Engineer: The target is an acetyltransferase (GNAT) family protein from Bacillota.

Target sequence: MIEIRYASAGDERYWFELDKHLSKKEYSNKILQNQCYIIEEDKKCFGIIRYNLFWDLIPFLNLIYIDPGFHKRGIGRAAMLLWESEMRKLDHKLVMTSTMVEESSQHFYRKLGYKDCGCLIKDFEPFAETMEMFMMKPL

Starting minibinder: MRRRYRIEAEIVMEAPDSSEEEKEEARRALLELLEDNDESIEELAEEYGLDDEDGIIFLRLRGKLYVYFRGFLFEVDIFEEEE

Folding the sequences together gives this model.
């Protein structure tokens, strides 16, 4: 049975094997706000979900990771719908995410009903990257 | 002797917009699958393929059972009936 649960302090080691950009301080803040999820099967972690509130209002999916050994089982789609359902239960009417324009993950989100809503270009040397696409889905 | 179960399933999220007819058909198909099987939910979760068109994924969050089936996420309640 696949379980999706709130992450806790005890999950920190597993979390930071996968999430290289989140600070430990911010992880501590997010678990207090139930913004980090663990995906596990038989008590073995194989994925994570992390979100924040864009403009302090709109749930913004920062990260979904599923271990490659679990790919092609539809778990990513199922986990996304479960997260979206959780946001609807909290009375949110809209969710957002982003992806780099060259990444294949845009197709994953489009199949879930996400549509383009903007882009970000950081044309500044320490942060220069390709275009980041923003996408949104009404709940 | 098998236990008698009453199963309720309600769509709580979907990937694309769907008609009410598609939603009800998917719900009915899911209930038939769950009610007609001799196996426990845990056995069903191990047995069914997750990547085919008829794939089914069982998920738990905070003790609640969810089922991903045909592009819909169902919240499922199972009631063991008494004699």
């Amino acid at each position: 049975m696949i379980e999706i649960r709130y992450a806790s302090a005890g999950d920190e080691r597993y979390w930071f094997e996968l999430d290289k950009h989140l600070s430990k301080k911010e992880y501590s803040n997010k678990i207090l706000q139930n913004q980090c999820y663990i995906i596990e099967e038989d008590k073995k972690c194989f994925g994570i979900i992390r979100y924040n509130l864009f403009w302090d209002l709109i749930p913004f999916l920062n990260l979904i990771y599923i271990d490659p050994g679990f790919h092609k089982r539809g778990i990513g789609r199922a986990a996304m719908l479960l997260w979206e359902s959780e946001m609807r239960k909290l009375d949110h009417k809209l969710v957002m995410t982003s992806t780099m324009v060259e990444e294949s993950s845009q197709h994953f989100y489009r199949k879930l009903g996400y549509k383009d809503c903007g882009c970000l270009i950081k044309d500044f040397e320490p942060f220069a990257e390709t275009m980041e696409m923003f996408m949104m889905k009404p709940l | 002797m098998r236990r008698r179960y009453r199963i309720e399933a309600e769509i709580v999220m979907e990937a694309p917009d769907s008609s009410e007819e598609e939603k009800e058909e998917a719900r009915r198909a899911l209930l038939e699958l769950l009610e007609d099987n001799d196996e426990s939910i845990e056995e069903l979760a191990e047995e069914y393929g997750l990547d085919d068109e008829d794939g089914i994924i069982f998920l738990r969050l905070r003790g609640k059972l969810y089922v991903y089936f045909r592009g819909f996420l169902f919240e499922v309640d199972i009631f063991e009936e008494e004699e």

Analyst: All structures and binding outcomes here come from computation, not experiment.

Engineer: What happens if the binder changes A to M at position 15, R to Q at 60, R to N at 62 and E to I at 75?

Analyst: The variant underperforms badly in silico, with no reliable binding pose. In the parent, our running best, R60 pairs its backbone with target I2 and I4, while R62 and E75 form salt bridges with target E86 and K89. A15 makes no steady contact. Losing both bridges may matter, but the four mutations can't be separated.

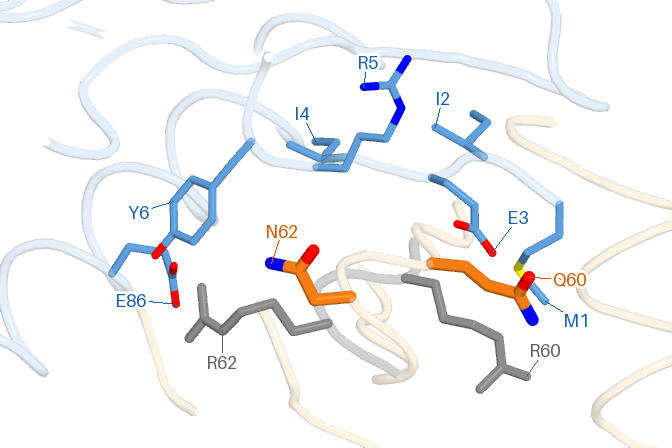
Binder R to Q at 60 and R to N at 62, overlaid on the parent's pose near target I2, I4, Y6 and E86, with old side chains gray, new ones orange and target residues blue. These views use one predicted model apiece and draw its polar contacts as dashes; the discussion ignores those that don't recur across predictions.

Engineer: And A to L at position 15 with F to Y at 58?

Analyst: Predicted binding is about unchanged, so the parent stays. The longer L15 reaches target R77 and L112, and binder P16 picks up target K111. Y58 rests on target M1, as the phenylalanine does. Added contact need not mean a better design.

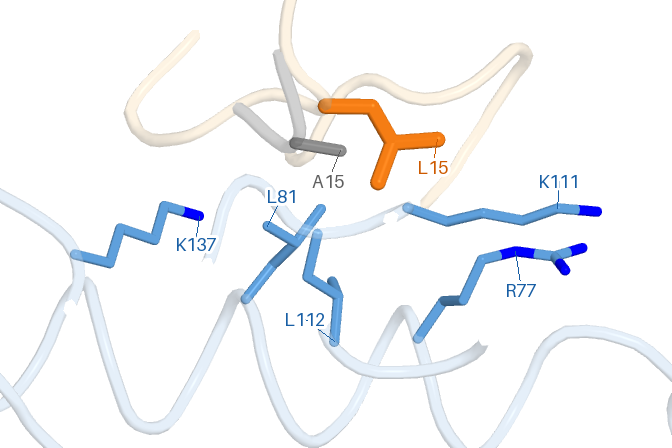
Binder A to L at 15, with target R77, K111 and L112.

Engineer: How about E to K at position 47, G to A at 49, K to R at 64 and I to V at 78?

Analyst: This outperforms in silico and becomes the parent. Binder K64 sits near target K89, a like charge, whereas R64, though still positive, avoids that encounter. A49 grazes target E41 and K72, and alanine generally steadies a helix better than glycine. Positions 47 and 78 make no lasting contact either way. Binder A45 and Y48 gain contacts with target M1 and K72, respectively, while binder I57 loses target A78. Less repulsion and a firmer helix are plausible reasons, but neither is isolated.

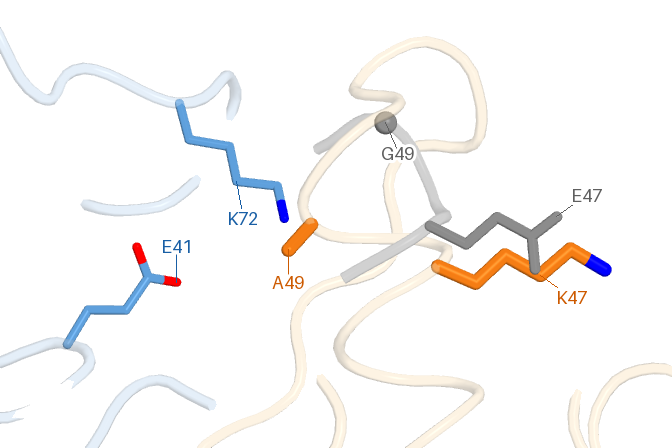
Binder G to A at 49 and E to K at 47, with the old binder overlaid on the new pose, and target E41 and K72.

Engineer: What about M to D at position 13 and R to K at 60?

Analyst: That is expected to hurt. Binder M13 lies against L81, E84, S85 and R88 on a target helix. Aspartate keeps L81 and forms salt bridges with target R88 and K137, but gives up packing and brings a negative charge near E84. K60 preserves the backbone hydrogen bonds, so I suspect position 13 prefers a long, uncharged side chain.

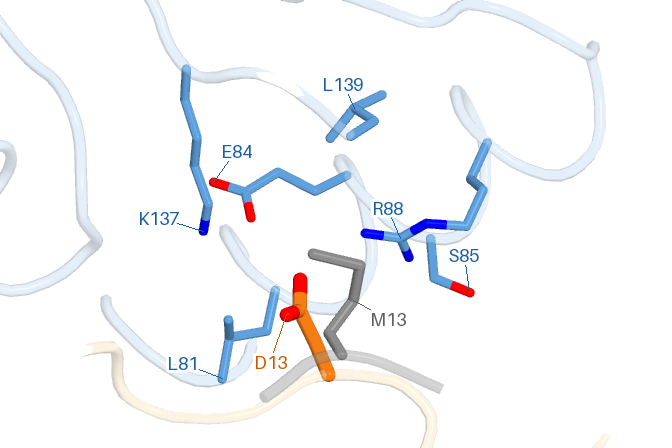
Binder M to D at 13, with target L81, E84, S85, R88 and K137.

Engineer: Suppose we change L to F at position 61 and Y to E at 68.

Analyst: The pair is expected to help, and both mutations carry forward into a new parent. On the binder's second strand, L61 touches target I4, L82 and E86; the broader ring keeps those and adds R5, Y6 and Y37. On the third strand, E68 trades a hydrogen bond to target R77 for a salt bridge, keeping target A78 but losing L81. Binder E14 also gains a bridge to target R88, although a few contacts elsewhere drop out. Fuller packing and matched charges could both contribute.

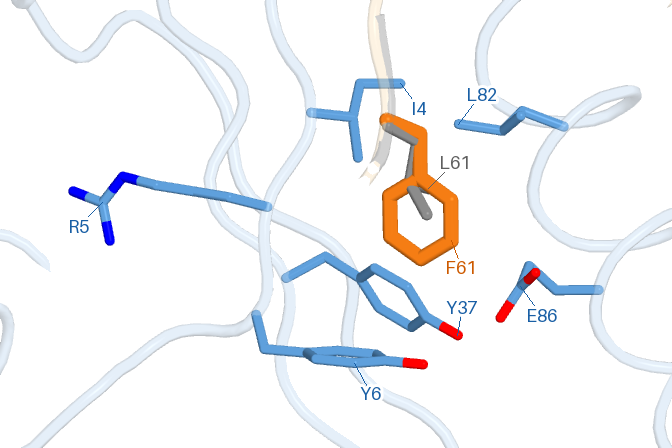
Binder L to F at 61, with target I4, R5, Y6, Y37, L82 and E86.

Engineer: How does N to S at position 37 fare with F to Y at 58?

Analyst: It underperforms in silico. Binder position 37 is in a loop with no steady target contact before or after, and Y58 still leans on target M1. The contacts don't explain the decline.

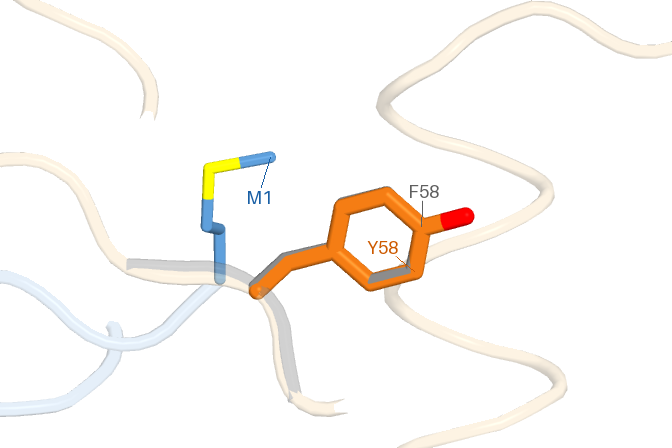
Binder F to Y at 58, with target M1.

Engineer: And F to Y at position 58 with R to E at 62?

Analyst: This pairing is expected to hurt. Y58 keeps target M1 and E62 keeps target Y6, but binder A45 loses its hold on M1. The charge reversal may be unwelcome near target E86, the starting design's salt-bridge partner for R62, though that is only an inference.

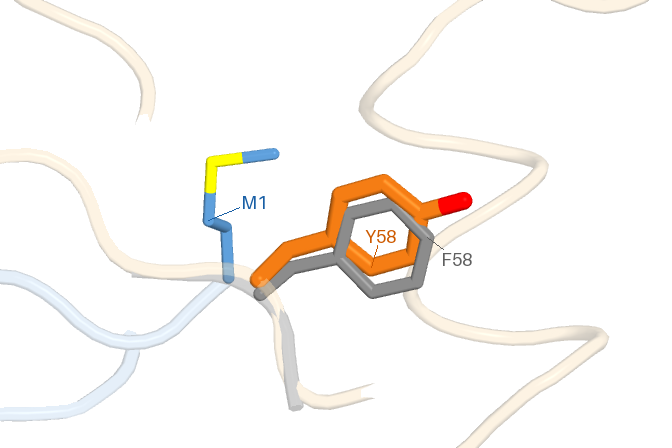
Binder F to Y at 58, beside target M1.

Engineer: What comes of E to M at position 14 and F to W at 72?

Analyst: The variant underperforms the parent in silico. Methionine gives up the salt bridge to target R88, making a backbone hydrogen bond to target K137 instead. F72 only brushes target L81, and tryptophan makes no steady contact. Binder A15 takes over target L112 and G113 from binder P16. The rearranged loop may not repay the lost charge pair.

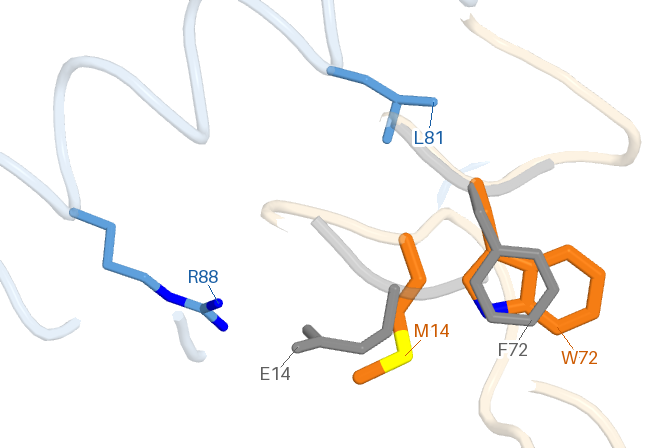
Binder E to M at 14 and F to W at 72, with target L81 and R88.

Engineer: Take F to L at position 58, Y to L at 66, G to I at 71 and E to Y at 75.

Analyst: They are expected to hurt severely, and no dependable pose emerges. In the parent, Y66 packs against target L82 and hydrogen-bonds to K89, which binder E75 also engages. The replacements remove both the hydroxyl and the acid serving that lysine. They also take a ring away from target M1 and put a branched residue in place of a flexible loop glycine, so several causes are possible.

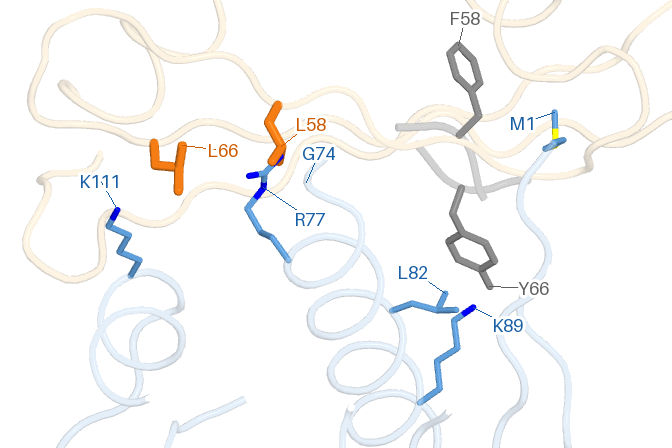
Binder Y to L at 66 and F to L at 58, overlaid on the parent's pose, with target M1, L82 and K89.

Engineer: What about A to P at position 49, F to Y at 58, L to V at 59 and F to M at 61?

Analyst: In silico, this underperforms by a wide margin, with no trustworthy placement. The parent's L59 nestles against target I2, I4 and A78, and F61 covers the neighboring patch. Shortening one and removing the other's ring could loosen this hydrophobic center. Proline may also disrupt the binder's second helix.

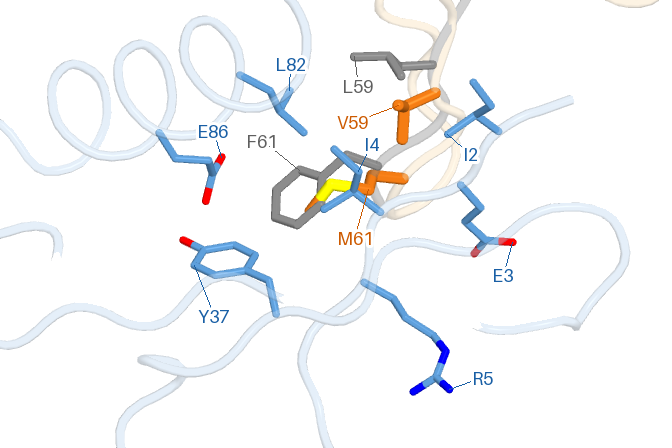
Binder F to M at 61 and L to V at 59, overlaid on the parent's pose, with target I2, I4, Y37 and L82.

Engineer: And A to G at position 45, A to L at 49, R to A at 60 and Y to R at 66?

Analyst: A large loss is predicted, and the docking is uncertain. Binder A45 and R60 both touch target M1, and both are trimmed, while leucine adds bulk where A49 only skims the target. Arginine at 66 would put positive charge where tyrosine hydrogen-bonds to target K89. Any of these might contribute.

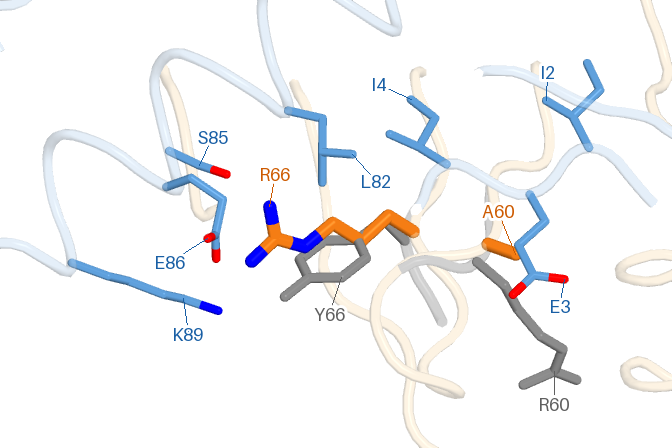
Binder R to A at 60 and Y to R at 66, overlaid on the parent's pose, with target I2, I4, L82 and K89.

Engineer: Consider M to L at position 13, F to W at 58, L to Q at 65 and Y to P at 66.

Analyst: The set underperforms heavily in silico and lacks a credible pose. Binder F58 and L65 both pack around target M1; one grows and the other turns polar. Proline removes the Y66 ring and probably distorts its strand. Amid all that, leucine at 13 can't be judged.

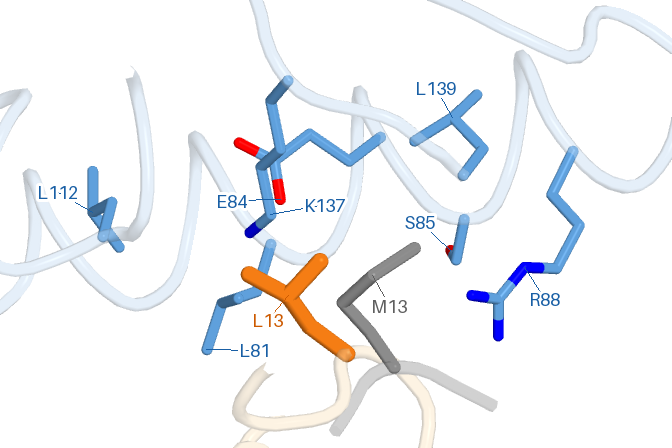
Binder M to L at 13, overlaid on the parent's pose, with target L81, E84, S85 and R88.

Engineer: How about M to Y at position 13, P to Y at 16, R to W at 60 and Y to I at 66?

Analyst: This is expected to hurt greatly, leaving the binding mode unresolved. Large rings replace M13 on the target helix, P16 against target L112 and G113, and R60 beside target M1, which could crowd the interface. Isoleucine also cannot supply the hydrogen bond to target K89.

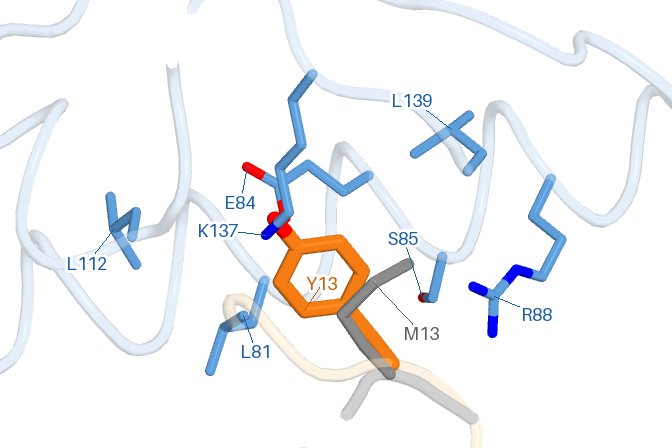
Binder M to Y at 13, overlaid on the parent's pose, with target L81, E84, S85 and R88.

Engineer: And M to R at position 13, P to V at 16, L to F at 59 and R to F at 62?

Analyst: The result falls far below the parent in silico, without a convincing pose. Arginine at 13 would face target R88, a like charge, and phenylalanine may not fit where L59 meets target I2, I4 and A78. The loop contacts of P16 and R62 are also at stake, so the cause is uncertain.

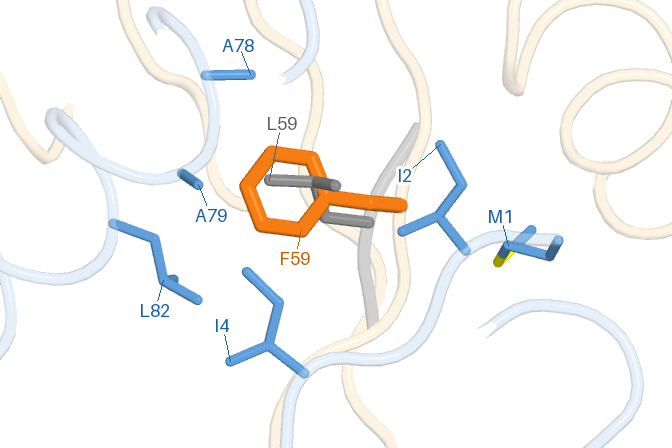
Binder L to F at 59, overlaid on the parent's pose, with target I2, I4 and A78.

Engineer: What happens with D to L at position 52, F to H at 58, L to H at 59 and R to V at 60?

Analyst: The mutations are expected to hurt badly, and no pose is reliable. Three fall on the strand that pairs with the target, two putting polar histidines against hydrophobic target M1, I2 and I4. That seems a poor match. Leucine at 52 also removes an acid beside target R73.

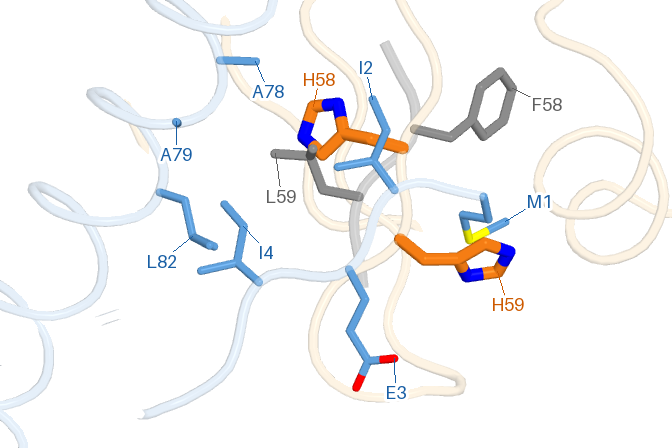
Binder L to H at 59 and F to H at 58, overlaid on the parent's pose, with target M1, I2, I4 and A78.

Engineer: Take E to M at position 14, F to Y at 61, E to F at 68 and E to D at 75.

Analyst: This underperforms sharply in silico, with no settled placement. The parent's three glutamates bridge to target R88, R77 and K89, respectively. Two lose their charge and the third is shortened, which may be enough. Tyrosine also adds a hydroxyl to the closely packed site at 61.

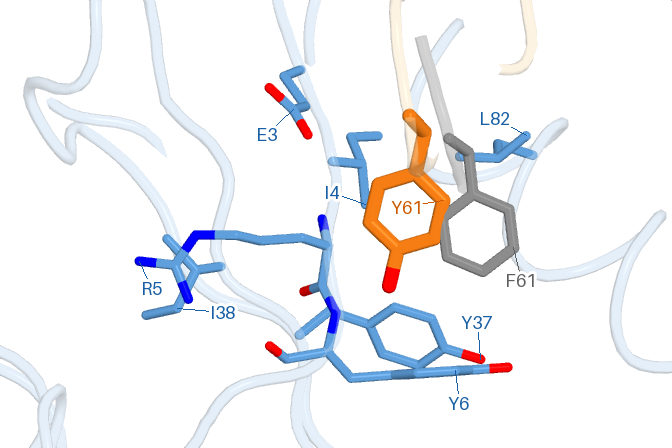
Binder F to Y at 61, overlaid on the parent's pose, with target I4, Y6, Y37 and L82.

Engineer: What about D to G at position 52, R to Y at 62, E to Q at 68 and E to R at 75?

Analyst: They are expected to hurt. Q68 keeps target A78 but loses the salt bridge to R77, and R75 turns attraction to target K89 into repulsion. Binder R64 now sits near that lysine too, and G52 scarcely reaches target R73. Y62 adds packing with target R5 and a hydrogen bond to the Y6 backbone, apparently too little to offset the charge changes.

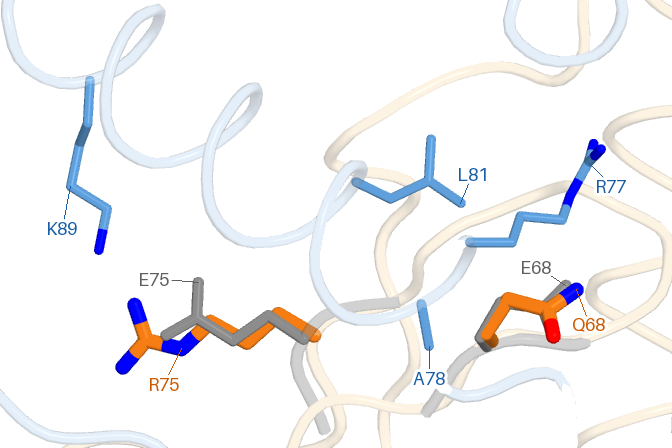
Binder E to Q at 68 and E to R at 75, with target R77, A78 and K89.

Engineer: And D to E at position 52, F to H at 58, F to Y at 61 and E to Y at 75?

Analyst: The variant underperforms drastically in silico, and its pose is doubtful. E52 retains the charge that D52 offers target R73, but Y75 cannot form the salt bridge to target K89. The rings against target M1 and I4 both become more polar. Tyrosine at 61 appears in two large losses, though never alone.

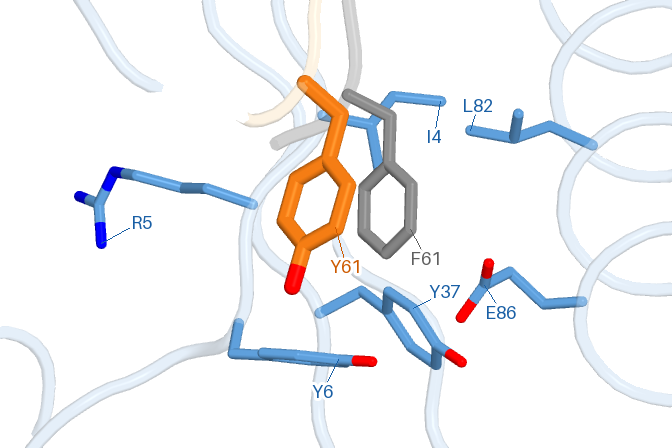
Binder F to Y at 61, overlaid on the parent's pose, with target I4, R5, Y6, Y37 and L82.

Engineer: Which design is best overall?

Analyst: The one carrying E to K at position 47, G to A at 49, L to F at 61, K to R at 64, Y to E at 68 and I to V at 78. It far outperforms the start in silico, with a confidently predicted interface.

Final sequence: MRRRYRIEAEIVMEAPDSSEEEKEEARRALLELLEDNDESIEELAEKYALDDEDGIIFLRFRGRLYVEFRGFLFEVDVFEEEE

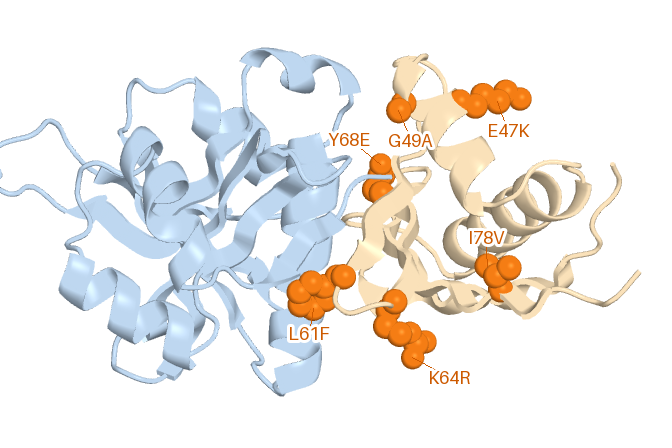
The whole final complex, target pale blue and binder pale orange, with side chains that differ from the start as orange spheres.

Engineer: What does this target want from a binder?

Analyst: The predictions favor a strand whose backbone pairs with target I2 and I4 through binder position 60, flanked by hydrophobic side chains: phenylalanine at 58 on target M1, leucine at 59 on I2, I4 and A78, and phenylalanine at 61 reaching Y6, Y37 and L82. Along the target helix, they favor methionine at 13 and leucine at 73 against L81, and tyrosine at 66 spanning L82 and K89. Glutamates at 14, 68 and 75 complement target R88, R77 and K89.

They disfavor removing those acids, adding positive charge near target K89, putting charge at binder position 13, making the hydrophobic center more polar, and placing proline in the binder's helix or strand. Because mutations always come in groups, each single-position preference remains an inference.